The starting design was a 66-residue minibinder that laid two helices against its target, a DUF3168 domain-containing protein, or possibly one domain of it.

Target sequence: MIEIHLNTRLAPLVDGRLYPGVAPEGAAKPYLVYTVVSQPQSFTLSGPDGGGDANVQVTCWSDDHVEALQTAQALLEEATRSGAEGFGCAGAQRVPDDHDAGLYGIGWEFTLTPLE

Starting binder sequence: NSESNEAFYRRNAPLVEAYKDLTDAFNAAVAAIDEREARRVWRILMYYQRPYYRYLREKRRREAAA

Here is the predicted structure of the unmutated complex.
Amino acid sequence: MIEIHLNTRLAPLVDGRLYPGVAPEGAAKPYLVYTVVSQPQSFTLSGPDGGGDANVQVTCWSDDHVEALQTAQALLEEATRSGAEGFGCAGAQRVPDDHDAGLYGIGWEFTLTPLE
Amino acid sequence: NSESNEAFYRRNAPLVEAYKDLTDAFNAAVAAIDEREARRVWRILMYYQRPYYRYLREKRRREAAA
């Protein structure tokens, strides 16, 4: 389950404030939200359940713009760290910055390769 | 919409409580590396995410109008 690996790797950056999809109202800042944007079907002809990469968007939210930028940079560095457990990172693309409900959202779309 | 903000919050209080509890339960399960529990809670949490997002949008619309 990729969410367990995401938690192990990323939650320490934000003192455990990593949330799937939508953070609960009142969450302390900064926090991370992740969404599995796509899980492409297997590109192999051998089976339906390919071990293909997952496209995961992770966004850092904070009411302080500099804090959001710094946290998003730490997120990038950890997600792309060589030799780390759980998943490798085959690519990272910055998503457009967002501003919602007085919060700054700065995020990345990662292509993550599950590791056995 | 003629519904008061108090009635709106009262009507949605069970959803808000459930979403918080499910988010906490999911995060506890993933932190414990309890995949069975994490998958169980995940399925329930996904059922509530769209309603919760709609609640947040309406709440913010009402607060902006105040």

All the structures and outcomes here came from computation, and none was measured in an assay.

On the binder's first helix, Y19 lay against the target's V22 and hydrogen-bonded to its backbone, T23 rested on the target's Y19 and P24, and N27 hydrogen-bonded to the backbone of target L18. Further along, F26 covered the target's M1, E3 and P20, and V30 met its I4 and N7. I33, in the binder's connecting loop, also touched I4.

On the second helix, the binder's E35, A38, R39 and W42 gathered around the target's M1. Q49 and Y52 followed the target's P20 to E25 stretch, making backbone hydrogen bonds at either end. K59 formed a salt bridge with target E25, and R60 lay against target A101. Each step changed the binder and was compared with the best design so far, the incumbent.

The first step, Q49→R, reduced predicted binding. Glutamine on the second helix had hydrogen-bonded to the backbone of the target's P20. Arginine can also donate such a bond, but this variant could not be placed reliably on the target, so contacts did not explain the loss. The starting design stayed.

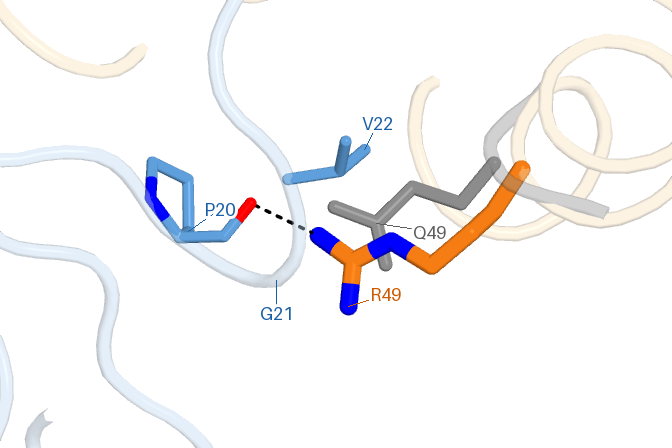
Q49→R beside target P20, G21 and V22, with the old side chain gray, the new one orange and the target's residues blue. Here and below, any dashes link polar atoms that lie close in one sampled model; the text goes by what most predictions agree on, which may be fewer bonds.

With F26→Y, predicted affinity fell. The first-helix phenylalanine had lain across the target's M1, E3 and P20, and the variant had no dependable bound structure. Tyrosine adds only a hydroxyl, which may have lacked room or a hydrogen-bond partner there. F26 was kept.

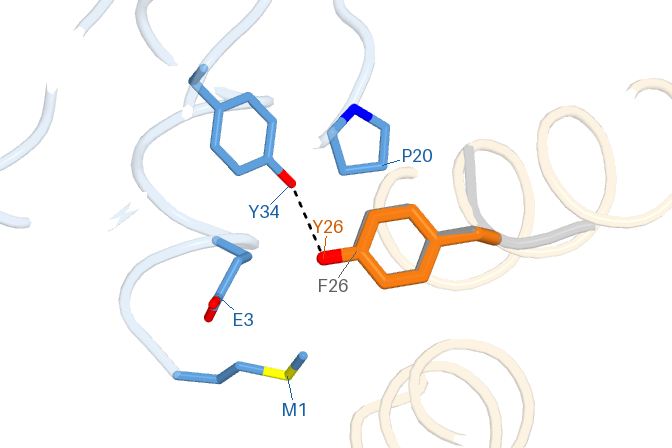
F26→Y with target M1, E3, P20 and Y34.

Next came V30→L, which was expected to enhance affinity. Near the end of the first helix, leucine kept valine's contacts with the target's I4 and N7 and also reached its E3. The longer side chain probably filled the space against this target helix more fully, and leucine is also the better helix former. This design became the incumbent.

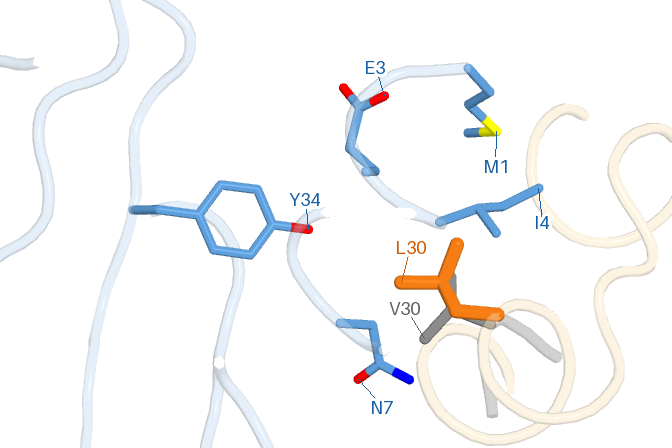
V30→L with target M1, E3, I4 and N7.

I33→A + A38→E + Q49→E ranked far worse. In the binder's loop, I33 had covered the target's I4, while on the second helix A38 had touched its M1 and Q49 had bonded to its P20 backbone. The variant's position on the target was uncertain. Trimming a hydrophobic contact, putting a charge beside methionine and losing a hydrogen-bond donor could each have hurt, and the step could not separate them.

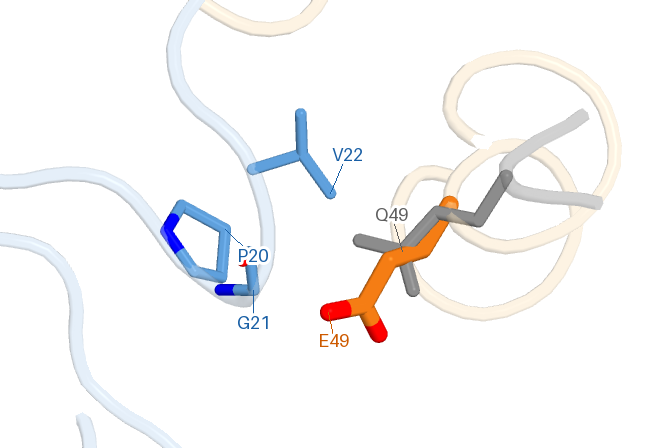
Q49→E beside target P20, G21 and V22.

Under Y19→M + K20→E + A38→M, the modelled interaction got much weaker. The binder's Y19 had bonded to the backbone of target V22 and rested on V22 and P24, K20 had grazed P24, and A38 had faced M1. Methionine cannot supply tyrosine's hydroxyl and is much bulkier than alanine. With no trustworthy complex, however, no single replacement could be blamed.

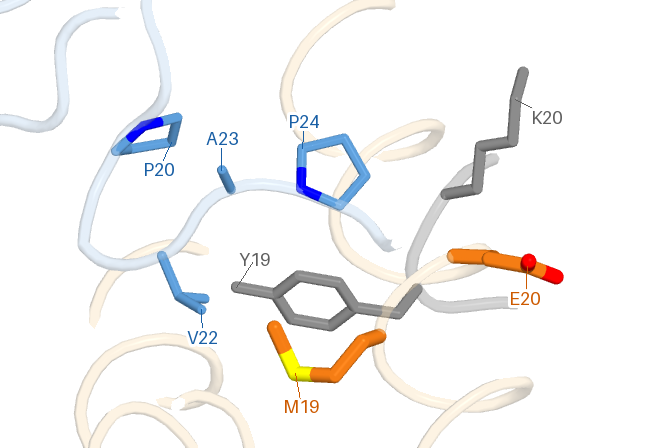
Y19→M + K20→E near target P20, V22, A23 and P24.

E35→Y + W42→E + R60→H sharply reduced predicted binding. In the incumbent, these second-helix residues had met the target at separate places: E35 at M1, W42 at P20, and R60 in a salt bridge with D100. No convincing bound arrangement emerged. Glutamate at 42 would sit near the target's acidic E3, and a short, mostly neutral histidine would struggle to keep the salt bridge, though neither effect was isolated.

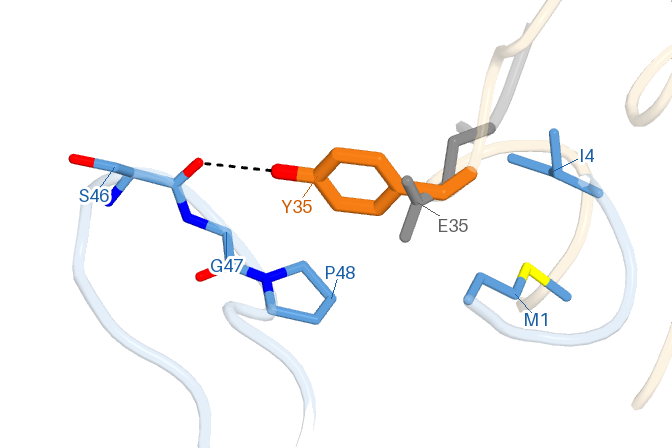
E35→Y with target M1, I4 and the S46 to P48 stretch.

When W42→R was tried alone, predicted affinity fell steeply. Tryptophan had set its ring against the target's P20, a common pairing of aromatic and proline. Arginine gave up that ring, and in this sequence apparently gained nothing to compensate. The variant could not be docked with confidence, which left the cause uncertain.

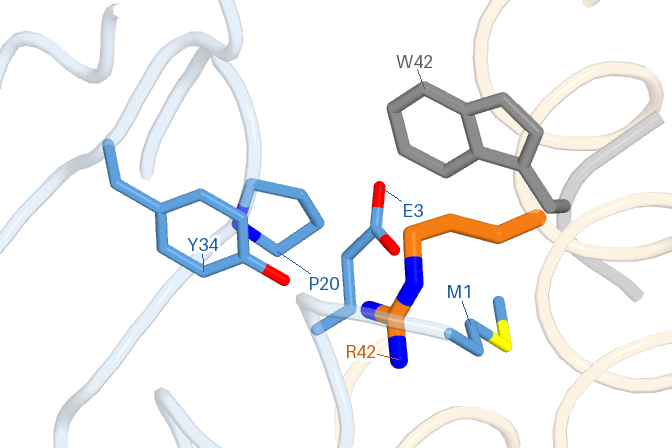
W42→R, laid onto the earlier design's pose, with target M1, E3, P20 and Y34.

A38→Q was expected to reduce affinity greatly. Alanine's methyl group had sat directly against the target's M1, and with glutamine the binder had no well-defined placement. Because this replacement came alone, it suggested that the position had little room for a longer side chain. That might also have contributed to the earlier results with glutamate and methionine there.

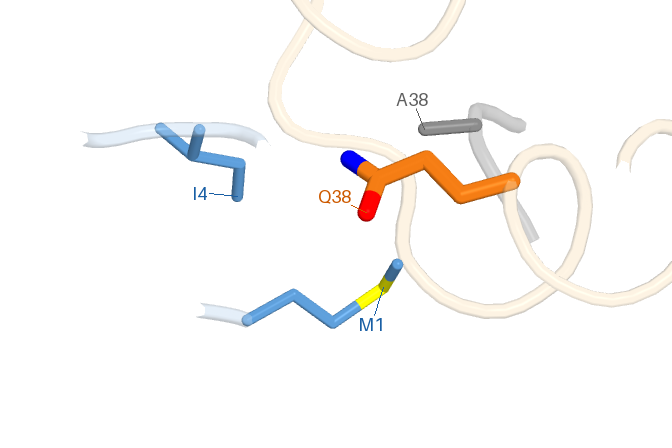
A38→Q beside target M1 and I4.

The step L30→G + R39→E + Y53→L ranked far below the incumbent. L30 had covered the target's E3, I4 and N7, R39 had leaned on its M1, and Y53 had only brushed its V22. Glycine removes the side chain and tends to destabilize helices, making it a plausible suspect. Still, the complex was too uncertain to interpret, and the other replacements could have contributed.

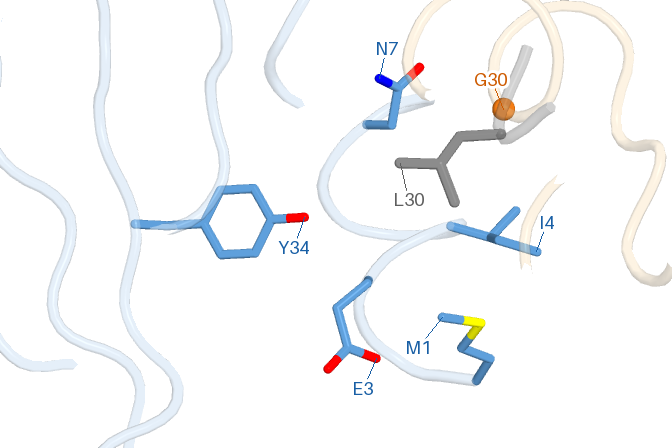
L30→G with target M1, E3, I4 and N7.

L30→Y made the modelled interaction far weaker. Leucine had fitted against the target's E3, I4 and N7, whereas the tyrosine variant found no reliable way to sit. Taken with valine, this pointed to a preferred size: valine seemed a little short and a rigid aromatic ring too large. L30 remained.

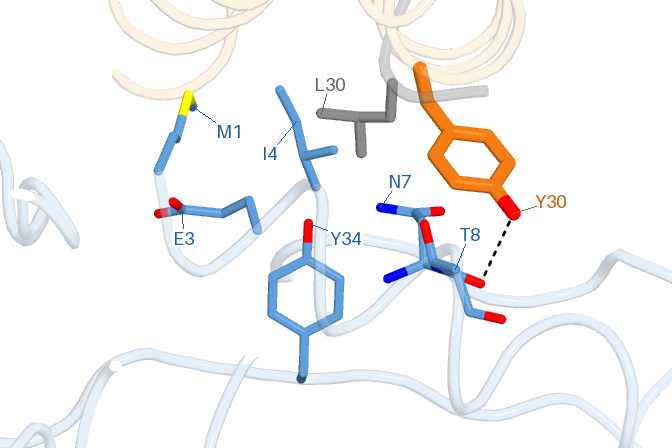
L30→Y with target E3, I4, N7 and T8.

With W42→F, predicted binding was improved. Tryptophan had pressed against the target's P20, while phenylalanine made only light contact with P20 and E3. The contacts therefore did not account for the gain, although a smaller ring may have let the neighbouring residues settle more easily. The new incumbent carried L30 and F42.

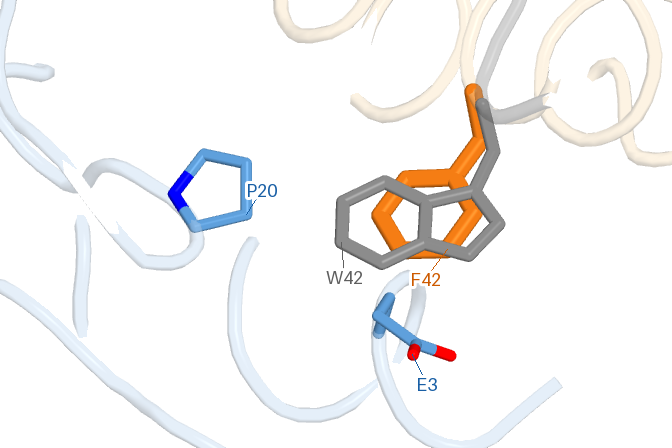
W42→F beside target E3 and P20.

F42→Y left predicted binding essentially unchanged. Tyrosine still skimmed the target's P20 but no longer its E3, and farther along the helix the binder's R60 gained a contact with target A101. The added hydroxyl appeared to be tolerated without finding a useful partner. F42 stayed.

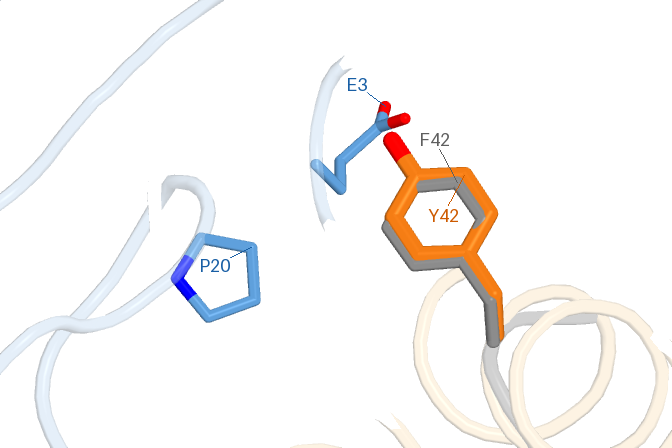
F42→Y beside target E3 and P20.

After A38→K, predicted affinity dropped a long way. Alanine's close contact with the target's M1 gave way to a complex that could not be modelled with confidence. Acidic, hydrophobic, neutral polar and basic side chains had now all fared badly at this position, the first two alongside other replacements. Size was the simplest common explanation.

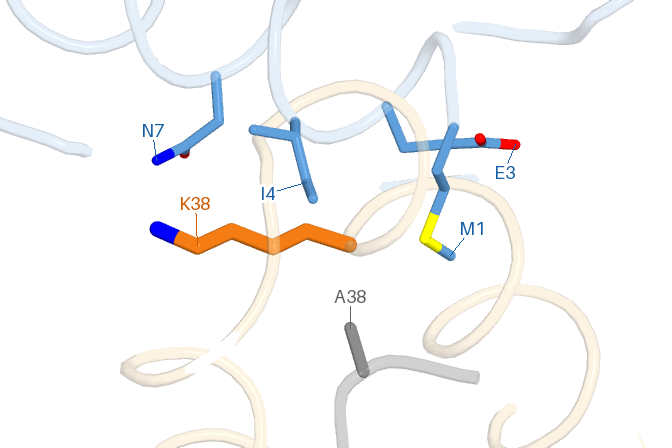
A38→K, laid onto the earlier design's pose, with target M1, E3, I4 and N7.

E35→D was expected to reduce affinity by a wide margin. At the start of the second helix, glutamate had lain against the target's M1 and I4. Aspartate keeps the charge but is a methylene shorter, so it may have lost that packing or drawn its carboxylate too near the hydrophobic surface. No credible bound structure was available to check either idea, and E35 was retained.

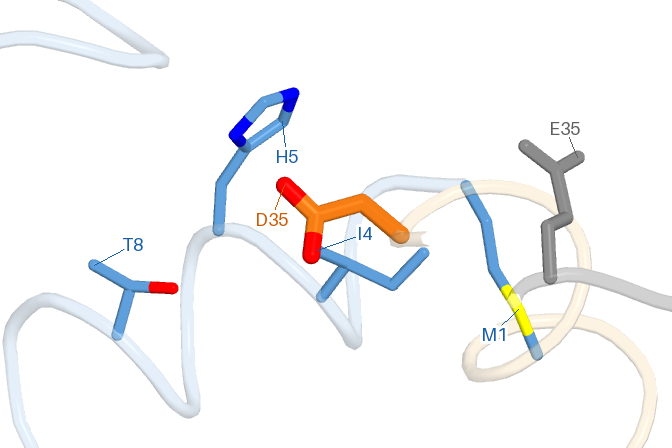
E35→D, laid onto the earlier design's pose, with target M1, I4, H5 and T8.

Y55→H ranked about level with the incumbent. Late in the second helix, tyrosine had both lain against the target's E25 and hydrogen-bonded to it. Histidine kept the bond and lost the packing, while the binder's L56 came into contact with E25, perhaps making up the difference. Y55 was kept.

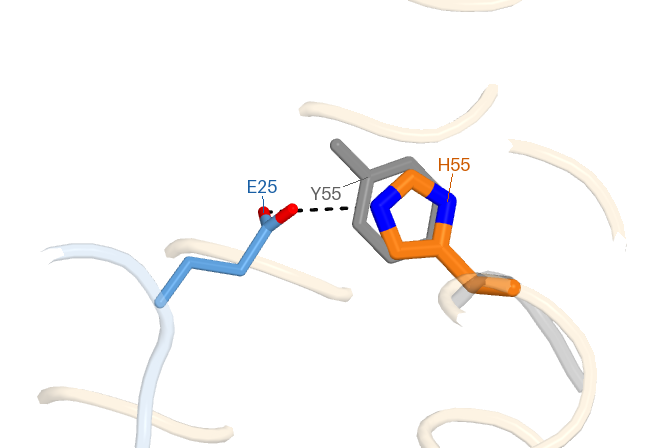
Y55→H beside target E25.

For F42→R + Q49→R + Y53→L, the modelled interaction got stronger. Where phenylalanine had only grazed the target, R42 lay along its M1 and formed a salt bridge with its E3. R49 preserved the bond to the target's P20 backbone but lost glutamine's contact with V22. L53 now rested on V22, where tyrosine had held no steady contact. Elsewhere, L30 reached target M1, while the binder's Y19 lost its bond to the V22 backbone and its contact with P24.

Each arginine had lowered predicted affinity when tried alone in an earlier design, and L53 had appeared in a poorly ranked combination. Their value thus seemed to depend on context, perhaps with L53 taking over the cover of V22 as the binder shifted slightly. None could be credited individually, and all three entered the incumbent.

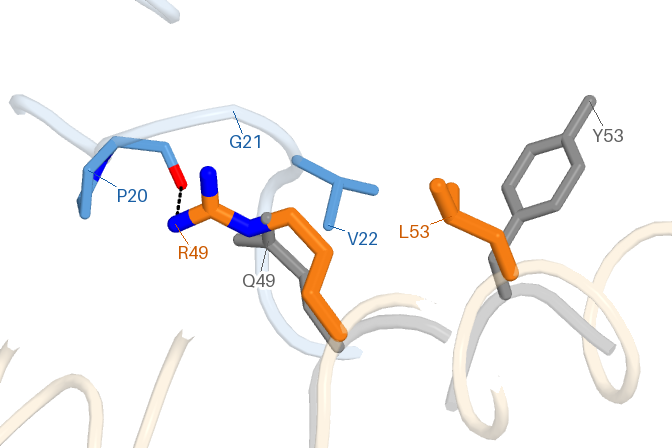
Q49→R + Y53→L beside target P20, G21 and V22.

With Y55→F, predicted affinity held about steady. Phenylalanine kept the packing on the target's E25 but could not hydrogen-bond to it, and the binder's Y52 gained a bond to the backbone of target A23. As with histidine, losing one kind of contact coincided with a gain nearby, which may explain the tolerance. The incumbent kept Y55.

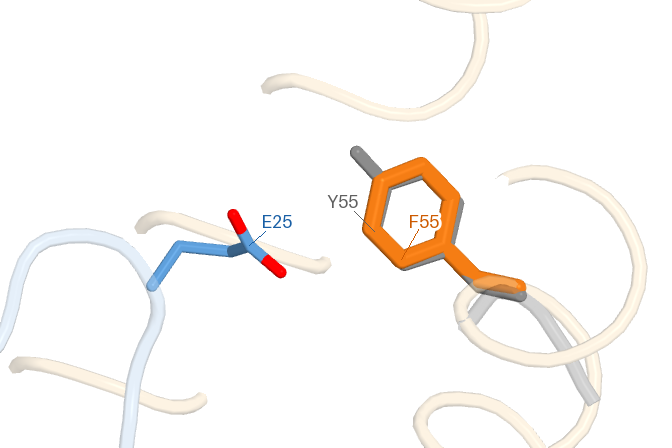
Y55→F beside target E25.

The best design overall carried V30→L + W42→R + Q49→R + Y53→L. It ranked far better than the start, and its interface was predicted with confidence.

Final binder sequence: NSESNEAFYRRNAPLVEAYKDLTDAFNAALAAIDEREARRVRRILMYYRRPYLRYLREKRRREAAA

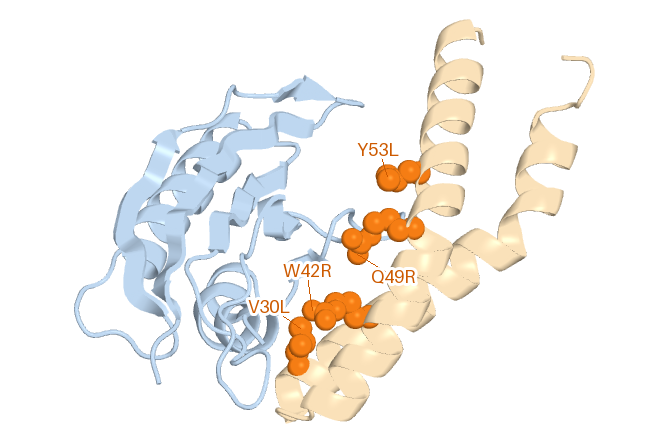
The whole final complex, with the target pale blue, the binder pale orange and the side chains that differ from the start as orange spheres.

Against this target, the predictions favored a close fit around its M1, E3, I4 and N7. On the binder, that meant phenylalanine at 26, a medium-sized aliphatic leucine at 30, the full length of glutamate at 35 and a small alanine at 38. I33 and R39 completed the patch but were never tested alone. The replacements to avoid there were tyrosine at 26 or 30, aspartate at 35 and longer side chains at 38.

Along the target's L18 to E25 stretch, the favored design offered backbone hydrogen bonds from N27, R49 and Y52, with hydrophobic cover for V22 and P24 from binder residues Y19, K20, T23, Y52 and L53. Position 55 accepted tyrosine, histidine or phenylalanine. Basic side chains at 42, 59 and 60 paired with the target's acidic E3, E25 and D100. The predictions favored arginine at 42 and 49 only as a set with leucine at 53, and without that set they preferred phenylalanine or tyrosine at 42 and glutamine at 49.